The target was a muconolactone isomerase domain-containing protein from Dictyobacter.

Target sequence: MKWMIDITFKEGSQAELGQLVQQERQHVAEGKAQGLIDGLYISAPDVARPQVWIIVNGDTEEQVRQYLSTFPMFPYMTPTIIKLV

Starting minibinder: GKEKVEKLLNEILEILKKAGIDDEKYERIVEGMENAAEAIVELLFHIDDPDALHFAMVLFVSDGRQAAEFLSEEDKKKVEKLLEELIKEYRKLQ

Backbone model:
Amino acid sequence: MKWMIDITFKEGSQAELGQLVQQERQHVAEGKAQGLIDGLYISAPDVARPQVWIIVNGDTEEQVRQYLSTFPMFPYMTPTIIKLV
Amino acid sequence: GKEKVEKLLNEILEILKKAGIDDEKYERIVEGMENAAEAIVELLFHIDDPDALHFAMVLFVSDGRQAAEFLSEEDKKKVEKLLEELIKEYRKLQ
């Protein structure tokens, strides 16, 4: 089963987000290698607001929320989880 | 190229740091930009991860536009112009 996670980032988290880029990158790479992440899309640099869309595999919304909670940037995310198929 | 992107990151940061704005929100934005710039440099020269590079660039530019709102109109226009040049140079690497 596939899920889309629409992610924006909390105001005031700029220092933390910048610091966590490399840890987040490693986590995403691991998720792709394990087949947990199917796709990743990022807003263009000339758009005013950073936004990320991730396609993940999971059996339930609870499992998807649990996986999302392992991301280094999770404390600074505002996620919306959308069931796809 | 990669060296010009690094030069532009540093040029933008130098302006922001020299402005000396005594505001906690401003200081945290500039700290985030310094952290993002370090990641961009690592991803340009040492780690091939296009999505991570793109994300770090998006953070830097978004934060740069927010930081510019604290500056004089003259410095704001200068930073905004450099951010446009940065995006243009980054796109050449795509």
């Amino acid at each position: 089963m596939k899920w889309m996670i629409d992610i924006t980032f909390k105001e005031g988290s700029q220092a933390e987000l910048g610091q966590l880029v490399q840890q987040e990158r490693q986590h995403v790479a691991e998720g792709k290698a394990q087949g947990l992440i199917d796709g990743l899309y990022i807003s263009a640099p000339d758009v005013a607001r950073p936004q990320v869309w991730i396609i993940v595999n999971g059996d339930t919304e609870e499992q998807v929320r649990q996986y999302l909670s392992t991301f280094p940037m999770f404390p600074y995310m505002t996620p919306t989880i959308i069931k796809l198929v | 190229g990669k060296e010009k992107v690094e030069k532009l990151l540093n040029e933008i940061l130098e302006i922001l740091k020299k402005a000396g704005i005594d505001d906690e929100k401003y200081e945290r934005i500039v700290e985030g930009m310094e952290n993002a710039a370090e990641a961009i440099v690592e991803l340009l020269f040492h780690i091939d991860d296009p999505d991570a590079l793109h994300f770090a660039m998006v953070l830097f530019v978004s934060d740069g536009r927010q930081a510019a709102e604290f500056l004089s109109e003259e410095d704001k226009k200068k930073v905004e112009k450099l951010l446009e040049e940065l995006i243009k140079e980054y796109r050449k690497l795509q």

All structures, and all verdicts on whether a swap helped, harmed or preserved binding, came from computation rather than measurement.

## Design 1: A39S and D63F

Binder Ala39, in helix 2, lay against target Val21, and Asp63, in helix 3, against target Gln14. Under A39S and D63F, the interface was predicted to become stronger, and this design became the parent sequence.

Ser39 kept the Val21 contact, while Phe63 reached both Gln14 and target Leu17. An aromatic ring probably covers that leucine better than a short, charged side chain can, although neither swap was tested alone.

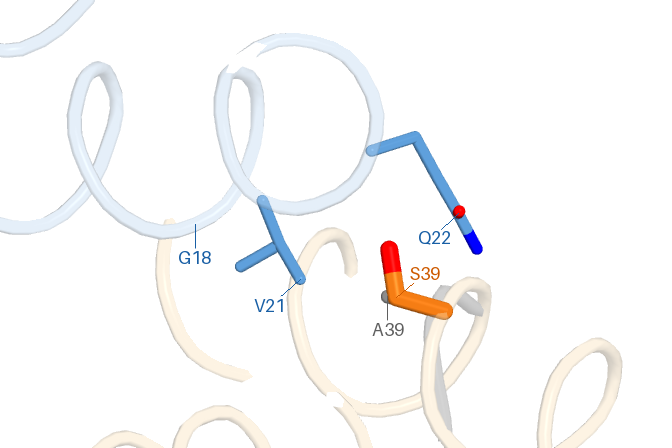
A39S near target Gly18, Val21 and Gln22, with the old side chain gray, the new one orange and the target's residues blue. Here and below, any dashes link polar atoms that lie close in one sampled model; a bond that most other predictions lack is treated as absent in the text.

## Design 2: D49E and L59Y

Binder Asp49, in a loop, formed a salt bridge with target Arg25. Leu59, in helix 3, touched target Leu17 and Pro50. With D49E and L59Y, the modelled fit was far worse than that of the parent sequence.

The binder could not be placed reliably, so no new contacts could be read. Glutamate preserves the charge, whereas tyrosine adds bulk and a hydroxyl between nonpolar residues, making L59Y the more plausible but unproven cause.

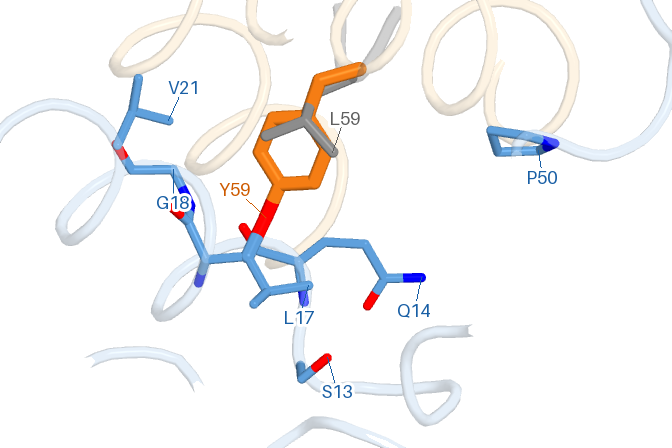
L59Y among target Ser13, Gln14, Leu17, Gly18, Val21 and Pro50.

## Design 3: E38P

Binder Glu38, in helix 2, had no consistent contact with the target. E38P appeared to improve predicted binding and was carried forward with A39S and D63F in the new parent sequence.

Pro38 made no lasting contact either, but binder Arg65 gained a hydrogen bond to the backbone of target Pro45. Proline restricts the backbone and may have adjusted the helix, but the contacts did not establish the cause.

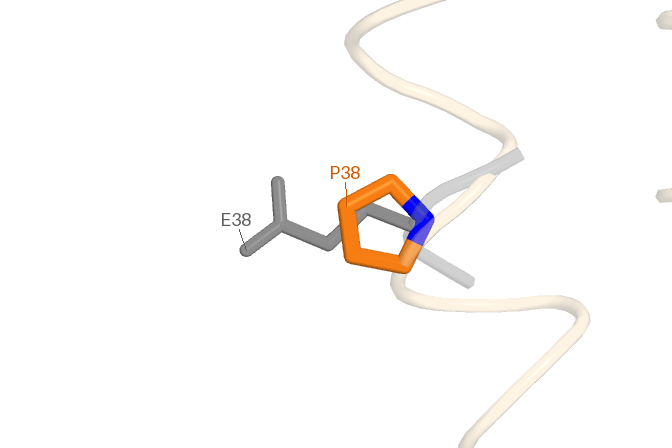
E38P, with no target residue close enough to be drawn.

## Design 4: E42P and F63L

Binder Glu42, in helix 2, only grazed target Gln22, while Phe63 covered target Gln14 and Leu17. In the prediction, E42P with F63L amounted to a large setback.

Pro42 lost the glancing contact, and Leu63 retained only Gln14. Binder Leu59 also left target Pro50, although Phe55 picked up target Val21. Poorer cover for Leu17, a second proline straining helix 2, or both could have been responsible.

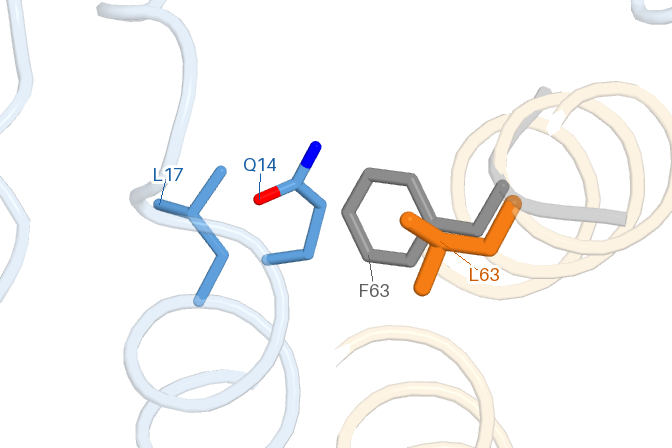
F63L beside target Gln14 and Leu17.

## Design 5: L43V and F63Y

Binder Leu43, in helix 2, brushed target Val21, Gln22 and Arg25, and Phe63 rested against target Gln14 and Leu17. Under L43V and F63Y, the interface was expected to become much weaker.

Val43 no longer reached Val21, and Tyr63, like leucine before it, missed Leu17. An aromatic ring was thus not enough to keep that contact here, perhaps because the hydroxyl favored another orientation. Valine, a poorer helix former than leucine, may have shared the blame.

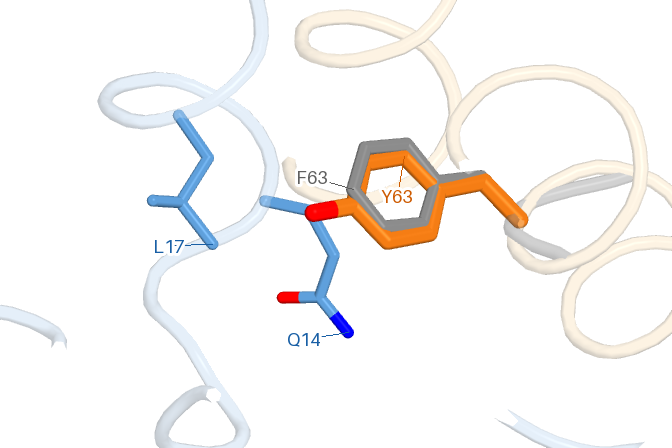
F63Y beside target Gln14 and Leu17.

## Design 6: I29N

Binder Ile29, in helix 2, leaned on target Gln14. The computed interface for I29N was about equal to that of the parent sequence, which was retained.

Asn29 kept the contact and added a hydrogen bond to Gln14, while binder Gln66 lost its own bond to that residue. Binder Ala56 also met target Val21. One hydrogen-bond partner seemed to have replaced another, for little net gain.

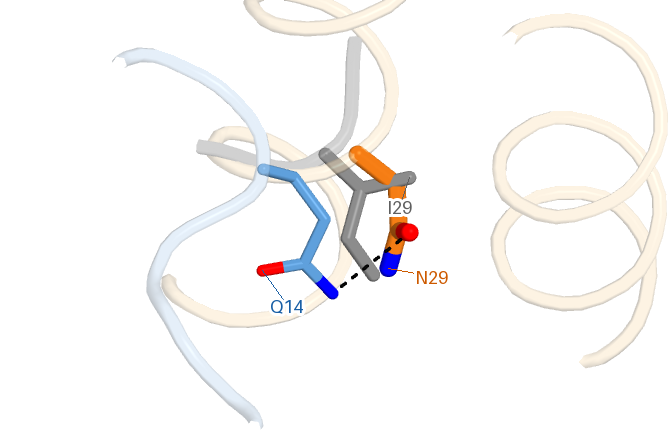
I29N next to target Gln14.

## Design 7: D51N and L59F

In helix 3, binder Asp51 formed a salt bridge with target Lys32 and touched Leu40, while binder Leu59 met target Leu17 and Pro50. D51N with L59F appeared to impair predicted binding severely.

Uncharged Asn51 merely skimmed target Lys32 and Ile42. Phe59 kept leucine's partners and added target Phe9 and Met73, so wider contact did not ensure a better design. The lost salt bridge may have been costly, or the ring may have crowded the site, as tyrosine perhaps had.

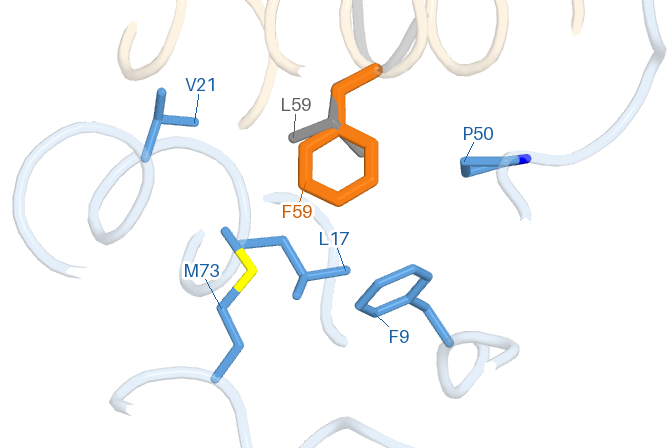
L59F among target Phe9, Leu17, Val21, Pro50 and Met73.

## Design 8: F63L and Y90R

Binder Phe63 touched target Gln14 and Leu17, and Tyr90, in helix 4, lay against target Pro45. The predicted result of F63L with Y90R was a major setback.

Leu63 again missed Leu17, and Arg90 found no regular partner. Binder Ile29 lost target Gln14, and both Leu59 and Ser62 lost target Pro50. Aromatic rings sit well against leucine and proline, so removing two may have loosened the whole interface.

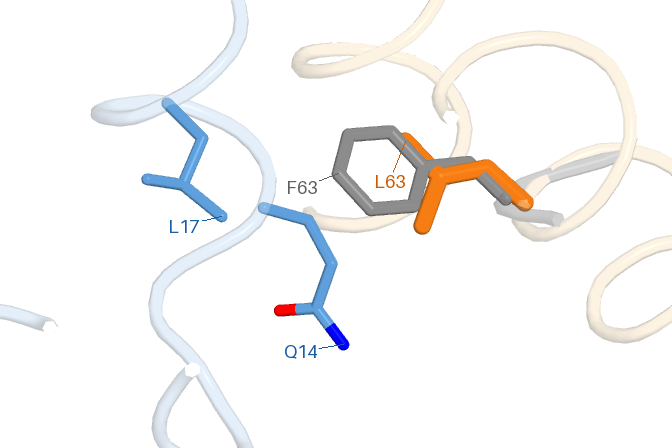
F63L near target Gln14 and Leu17.

## Design 9: R91E

Binder Arg91, in helix 4, made a salt bridge with target Asp46. Under R91E, the modelled interface became neither appreciably stronger nor weaker, and the swap was not kept.

Glu91 had no stable contact with the target. That even a charge reversal was tolerated suggested the bridge contributed little, as is common where water competes for charged groups.

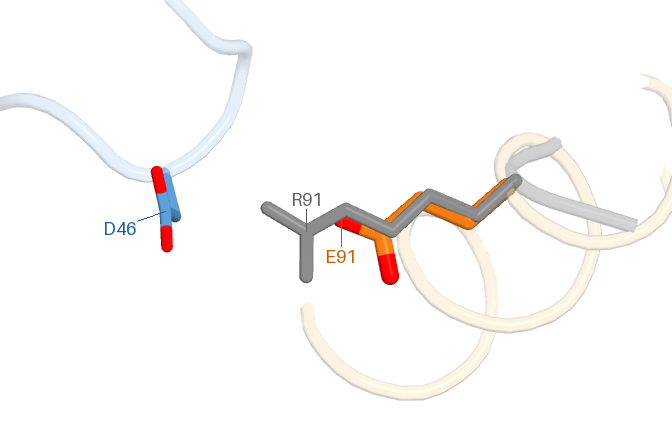
R91E near target Asp46.

## Design 10: I47M

Binder Ile47, in the loop before helix 3, rested against target Arg25. With I47M, the predicted fit roughly matched that of the parent sequence, which stayed in place.

Met47 made the same contact. Either nonpolar side chain can lie along an arginine, and the site apparently cared little about branching.

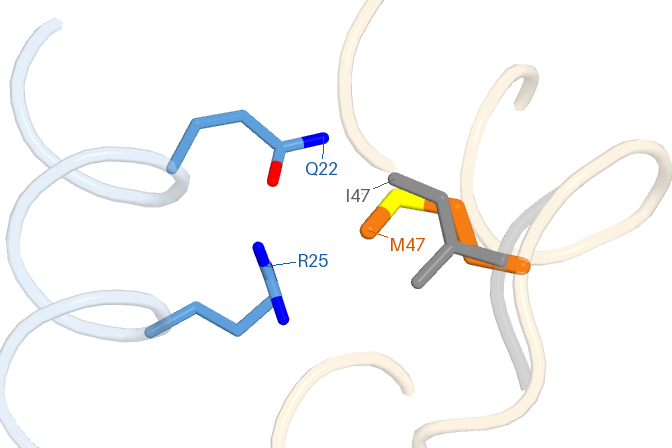
I47M near target Gln22 and Arg25.

## Design 11: N35Y

Binder Asn35, in helix 2, hydrogen-bonded to the backbone of target Ala15 and touched Gly18 and Gln19. N35Y appeared to have little effect on predicted binding and was not adopted.

Tyr35 stayed against Gly18 and Gln19 but lacked the hydrogen bond. Either the ring made up for the loss or the bond had been worth little.

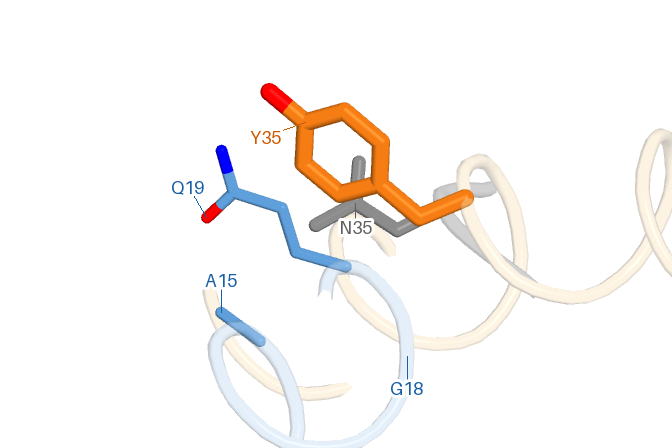
N35Y beside target Ala15, Gly18 and Gln19.

## Design 12: N35G and I47D

Binder Asn35 engaged target Ala15, Gly18 and Gln19, while Ile47 touched target Arg25. Together, N35G and I47D were computed to be a neutral change, and neither was carried forward.

Gly35 made only faint contact with Gly18 and Gln19, and Asp47 did not pair with Arg25 despite its opposite charge. Binder Arg28 gained a contact with Ala15. Taken with the two preceding designs, this suggested that neither position bore much load.

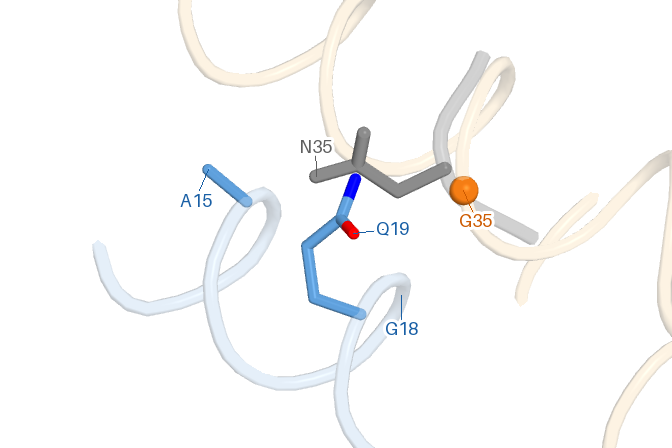
N35G beside target Ala15, Gly18 and Gln19.

## Design 13: F55M

Binder Phe55, in helix 3, nestled among target Phe9, Ile42, Val52 and Met73. Under F55M, the interface was predicted to become weaker.

Met55 kept the other partners but missed Met73, and binder Leu59 lost target Pro50. Methionine suits a hydrophobic pocket chemically, but its thin, flexible chain probably filled this one less completely than a ring.

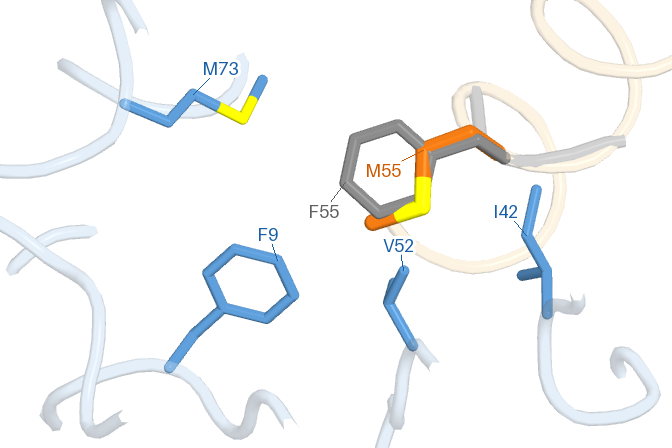
F55M among target Phe9, Ile42, Val52 and Met73.

## Design 14: D49Q and F63N

In the parent sequence, binder Asp49 still touched target Arg25, though without the original salt bridge, and Phe63 spanned target Gln14 and Leu17. The interface for D49Q with F63N was expected to be far worse than the parent's.

Gln49 hydrogen-bonded to both the side chain and backbone of Arg25, while Asn63 kept only Gln14. Leu17 had now been lost with every replacement of Phe63, which made that contact a likely common cause, although a second swap was always present.

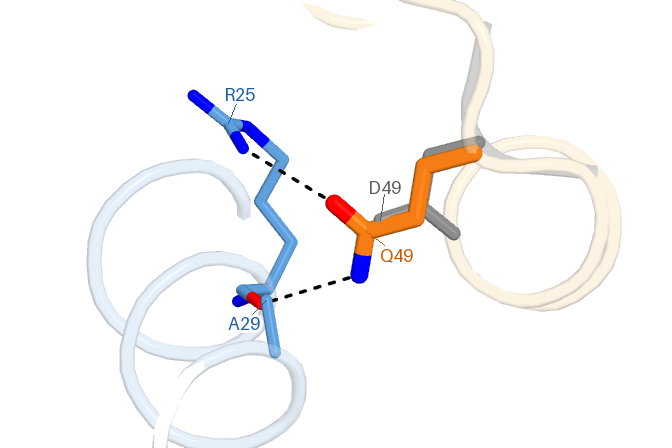
D49Q near target Arg25 and Ala29.

## Design 15: S62V

Binder Ser62, in helix 3, touched target Pro50 and hydrogen-bonded to the backbone of Ala48. S62V appeared to leave predicted binding about unchanged, so serine was retained.

Val62 gave up that bond but met target Arg49 and Pro50. Target Pro45 gained binder Val61 as a partner while losing His54 and Tyr90, and binder Arg65 lost a hydrogen bond to the backbone of target Asp46. Gains and losses along this target loop seemed to cancel.

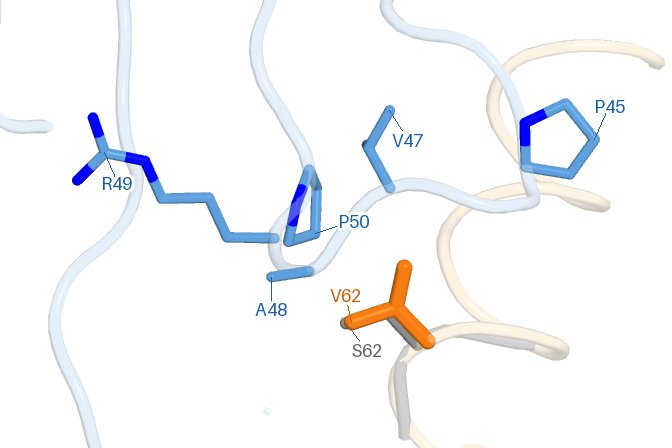
S62V beside target Pro45, Val47, Ala48, Arg49 and Pro50.

## Design 16: I29L and E42F

In helix 2, binder Ile29 lay against target Gln14, and Glu42 just reached target Gln22. In the model, I29L with E42F was a setback.

Both new residues kept those contacts, leaving the large ring of Phe42 with little to cover. Elsewhere, binder Arg28 met target Gly12, and binder Val61 met target Pro45. Binder Ile47 left target Arg25, however, and binder Arg65 and Gln66 lost hydrogen bonds to target Pro45 and Gln14, respectively. These scattered shifts offered no clear explanation.

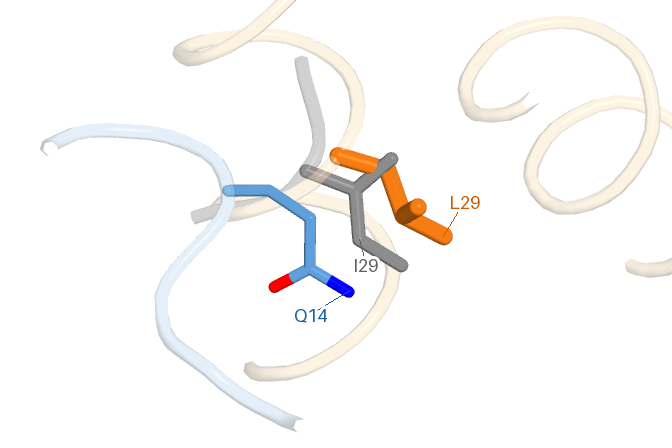
I29L next to target Gln14.

## Design 17: I87L

Binder Ile87, in helix 4, sat against target Pro45 and Asp46. Under I87L, the computed interface became neither clearly stronger nor weaker, and the parent sequence stood.

Leu87 kept both contacts, as might be expected of a similarly sized nonpolar residue. Binder Arg65 lost its hydrogen bond to the Pro45 backbone at no evident cost, casting doubt on that bond as the reason for the gain from E38P.

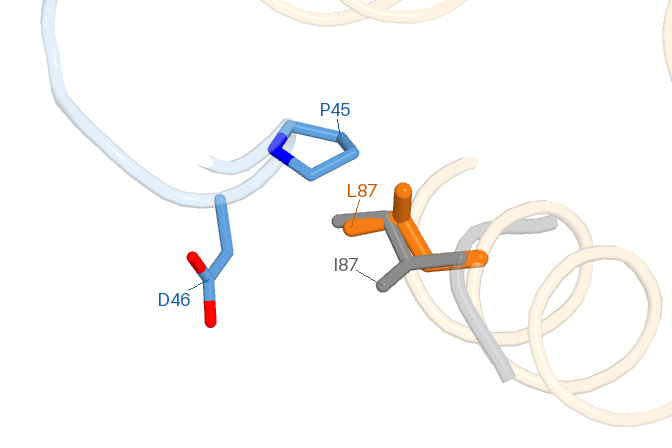
I87L beside target Pro45 and Asp46.

## Design 18: F55Q

Binder Phe55 occupied the pocket lined by target Phe9, Ile42, Val52 and Met73. With F55Q, the modelled fit was far poorer than that of the parent sequence.

Gln55 touched only Ile42. Binder Val58 also reached Ile42, but Leu59 lost both target Leu17 and Pro50. Glutamine resembles methionine in length yet fared worse, suggesting that the pocket needed nonpolar character as well as bulk.

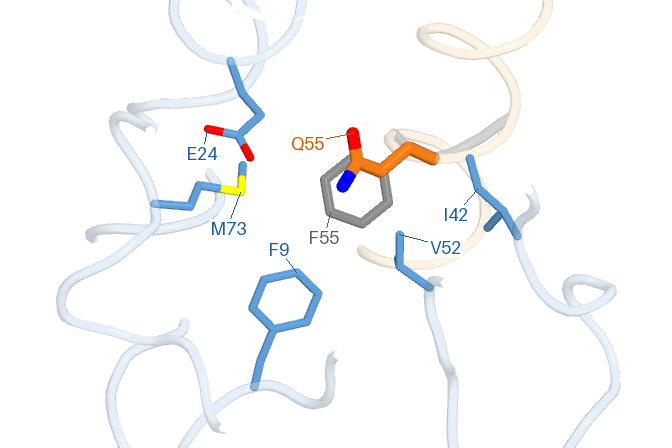
F55Q among target Phe9, Glu24, Ile42, Val52 and Met73.

## Design 19: G32V and F55V

Binder Gly32, in helix 2, lightly touched target Gln14, Ala15 and Gly18, while Phe55 contacted target Phe9, Ile42, Val52 and Met73. G32V with F55V appeared to impair predicted binding greatly.

No dependable arrangement of the complex emerged. Val55 was probably too short to fill the pocket, and Val32 may have crowded the facing target helix, but the two effects could not be separated.

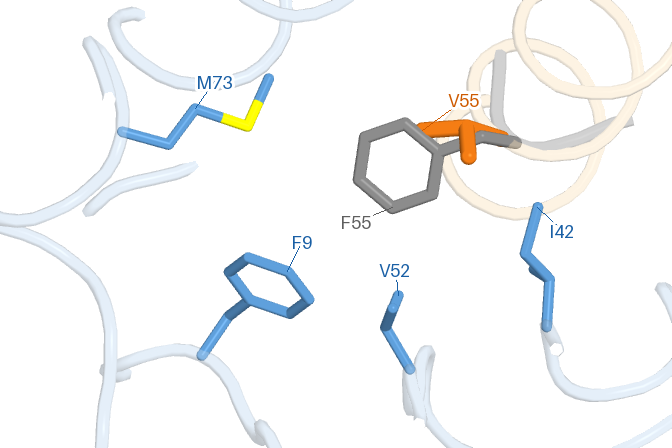
F55V laid onto the parent's pose, among target Phe9, Ile42, Val52 and Met73.

## What the predictions favored

The best overall was design 3, which carried E38P, A39S and D63F. Its interface was modelled with confidence and was predicted to be far better than the starting one.

Final minibinder: GKEKVEKLLNEILEILKKAGIDDEKYERIVEGMENAAPSIVELLFHIDDPDALHFAMVLFVSFGRQAAEFLSEEDKKKVEKLLEELIKEYRKLQ

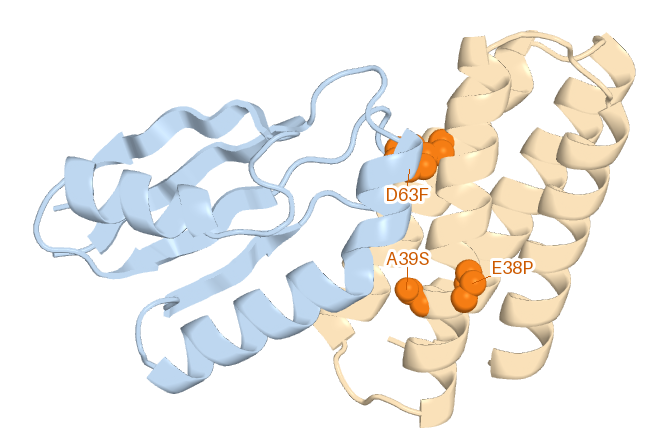
The final complex, with the target pale blue, the binder pale orange and the side chains that differ from the start as orange spheres.

The predictions favored a hydrophobic face on binder helix 3. The firmest evidence was for Phe55, whose ring occupied the pocket of target Phe9, Ile42, Val52 and Met73. They also favored Phe63 reaching target Leu17, and the medium-sized Leu59 between target Leu17 and Pro50, though both preferences rested on paired swaps. Pro38 helped without any lasting target contact, and the separate value of Ser39 remained unknown.

On similarly paired evidence, it seemed prudent to keep the binder's acidic Asp51 opposite target Lys32, aromatic Tyr90 against target Pro45, and small Gly32 facing the target helix. Binder positions 35, 47, 62, 87 and 91 tolerated the replacements tried, as position 29 did asparagine, and new hydrogen bonds outside the core brought no evident gain.

What the predictions argued against was a slimmer or polar side chain at binder position 55 and, less certainly, a ring at position 59 or any replacement at position 63 that lost touch with target Leu17.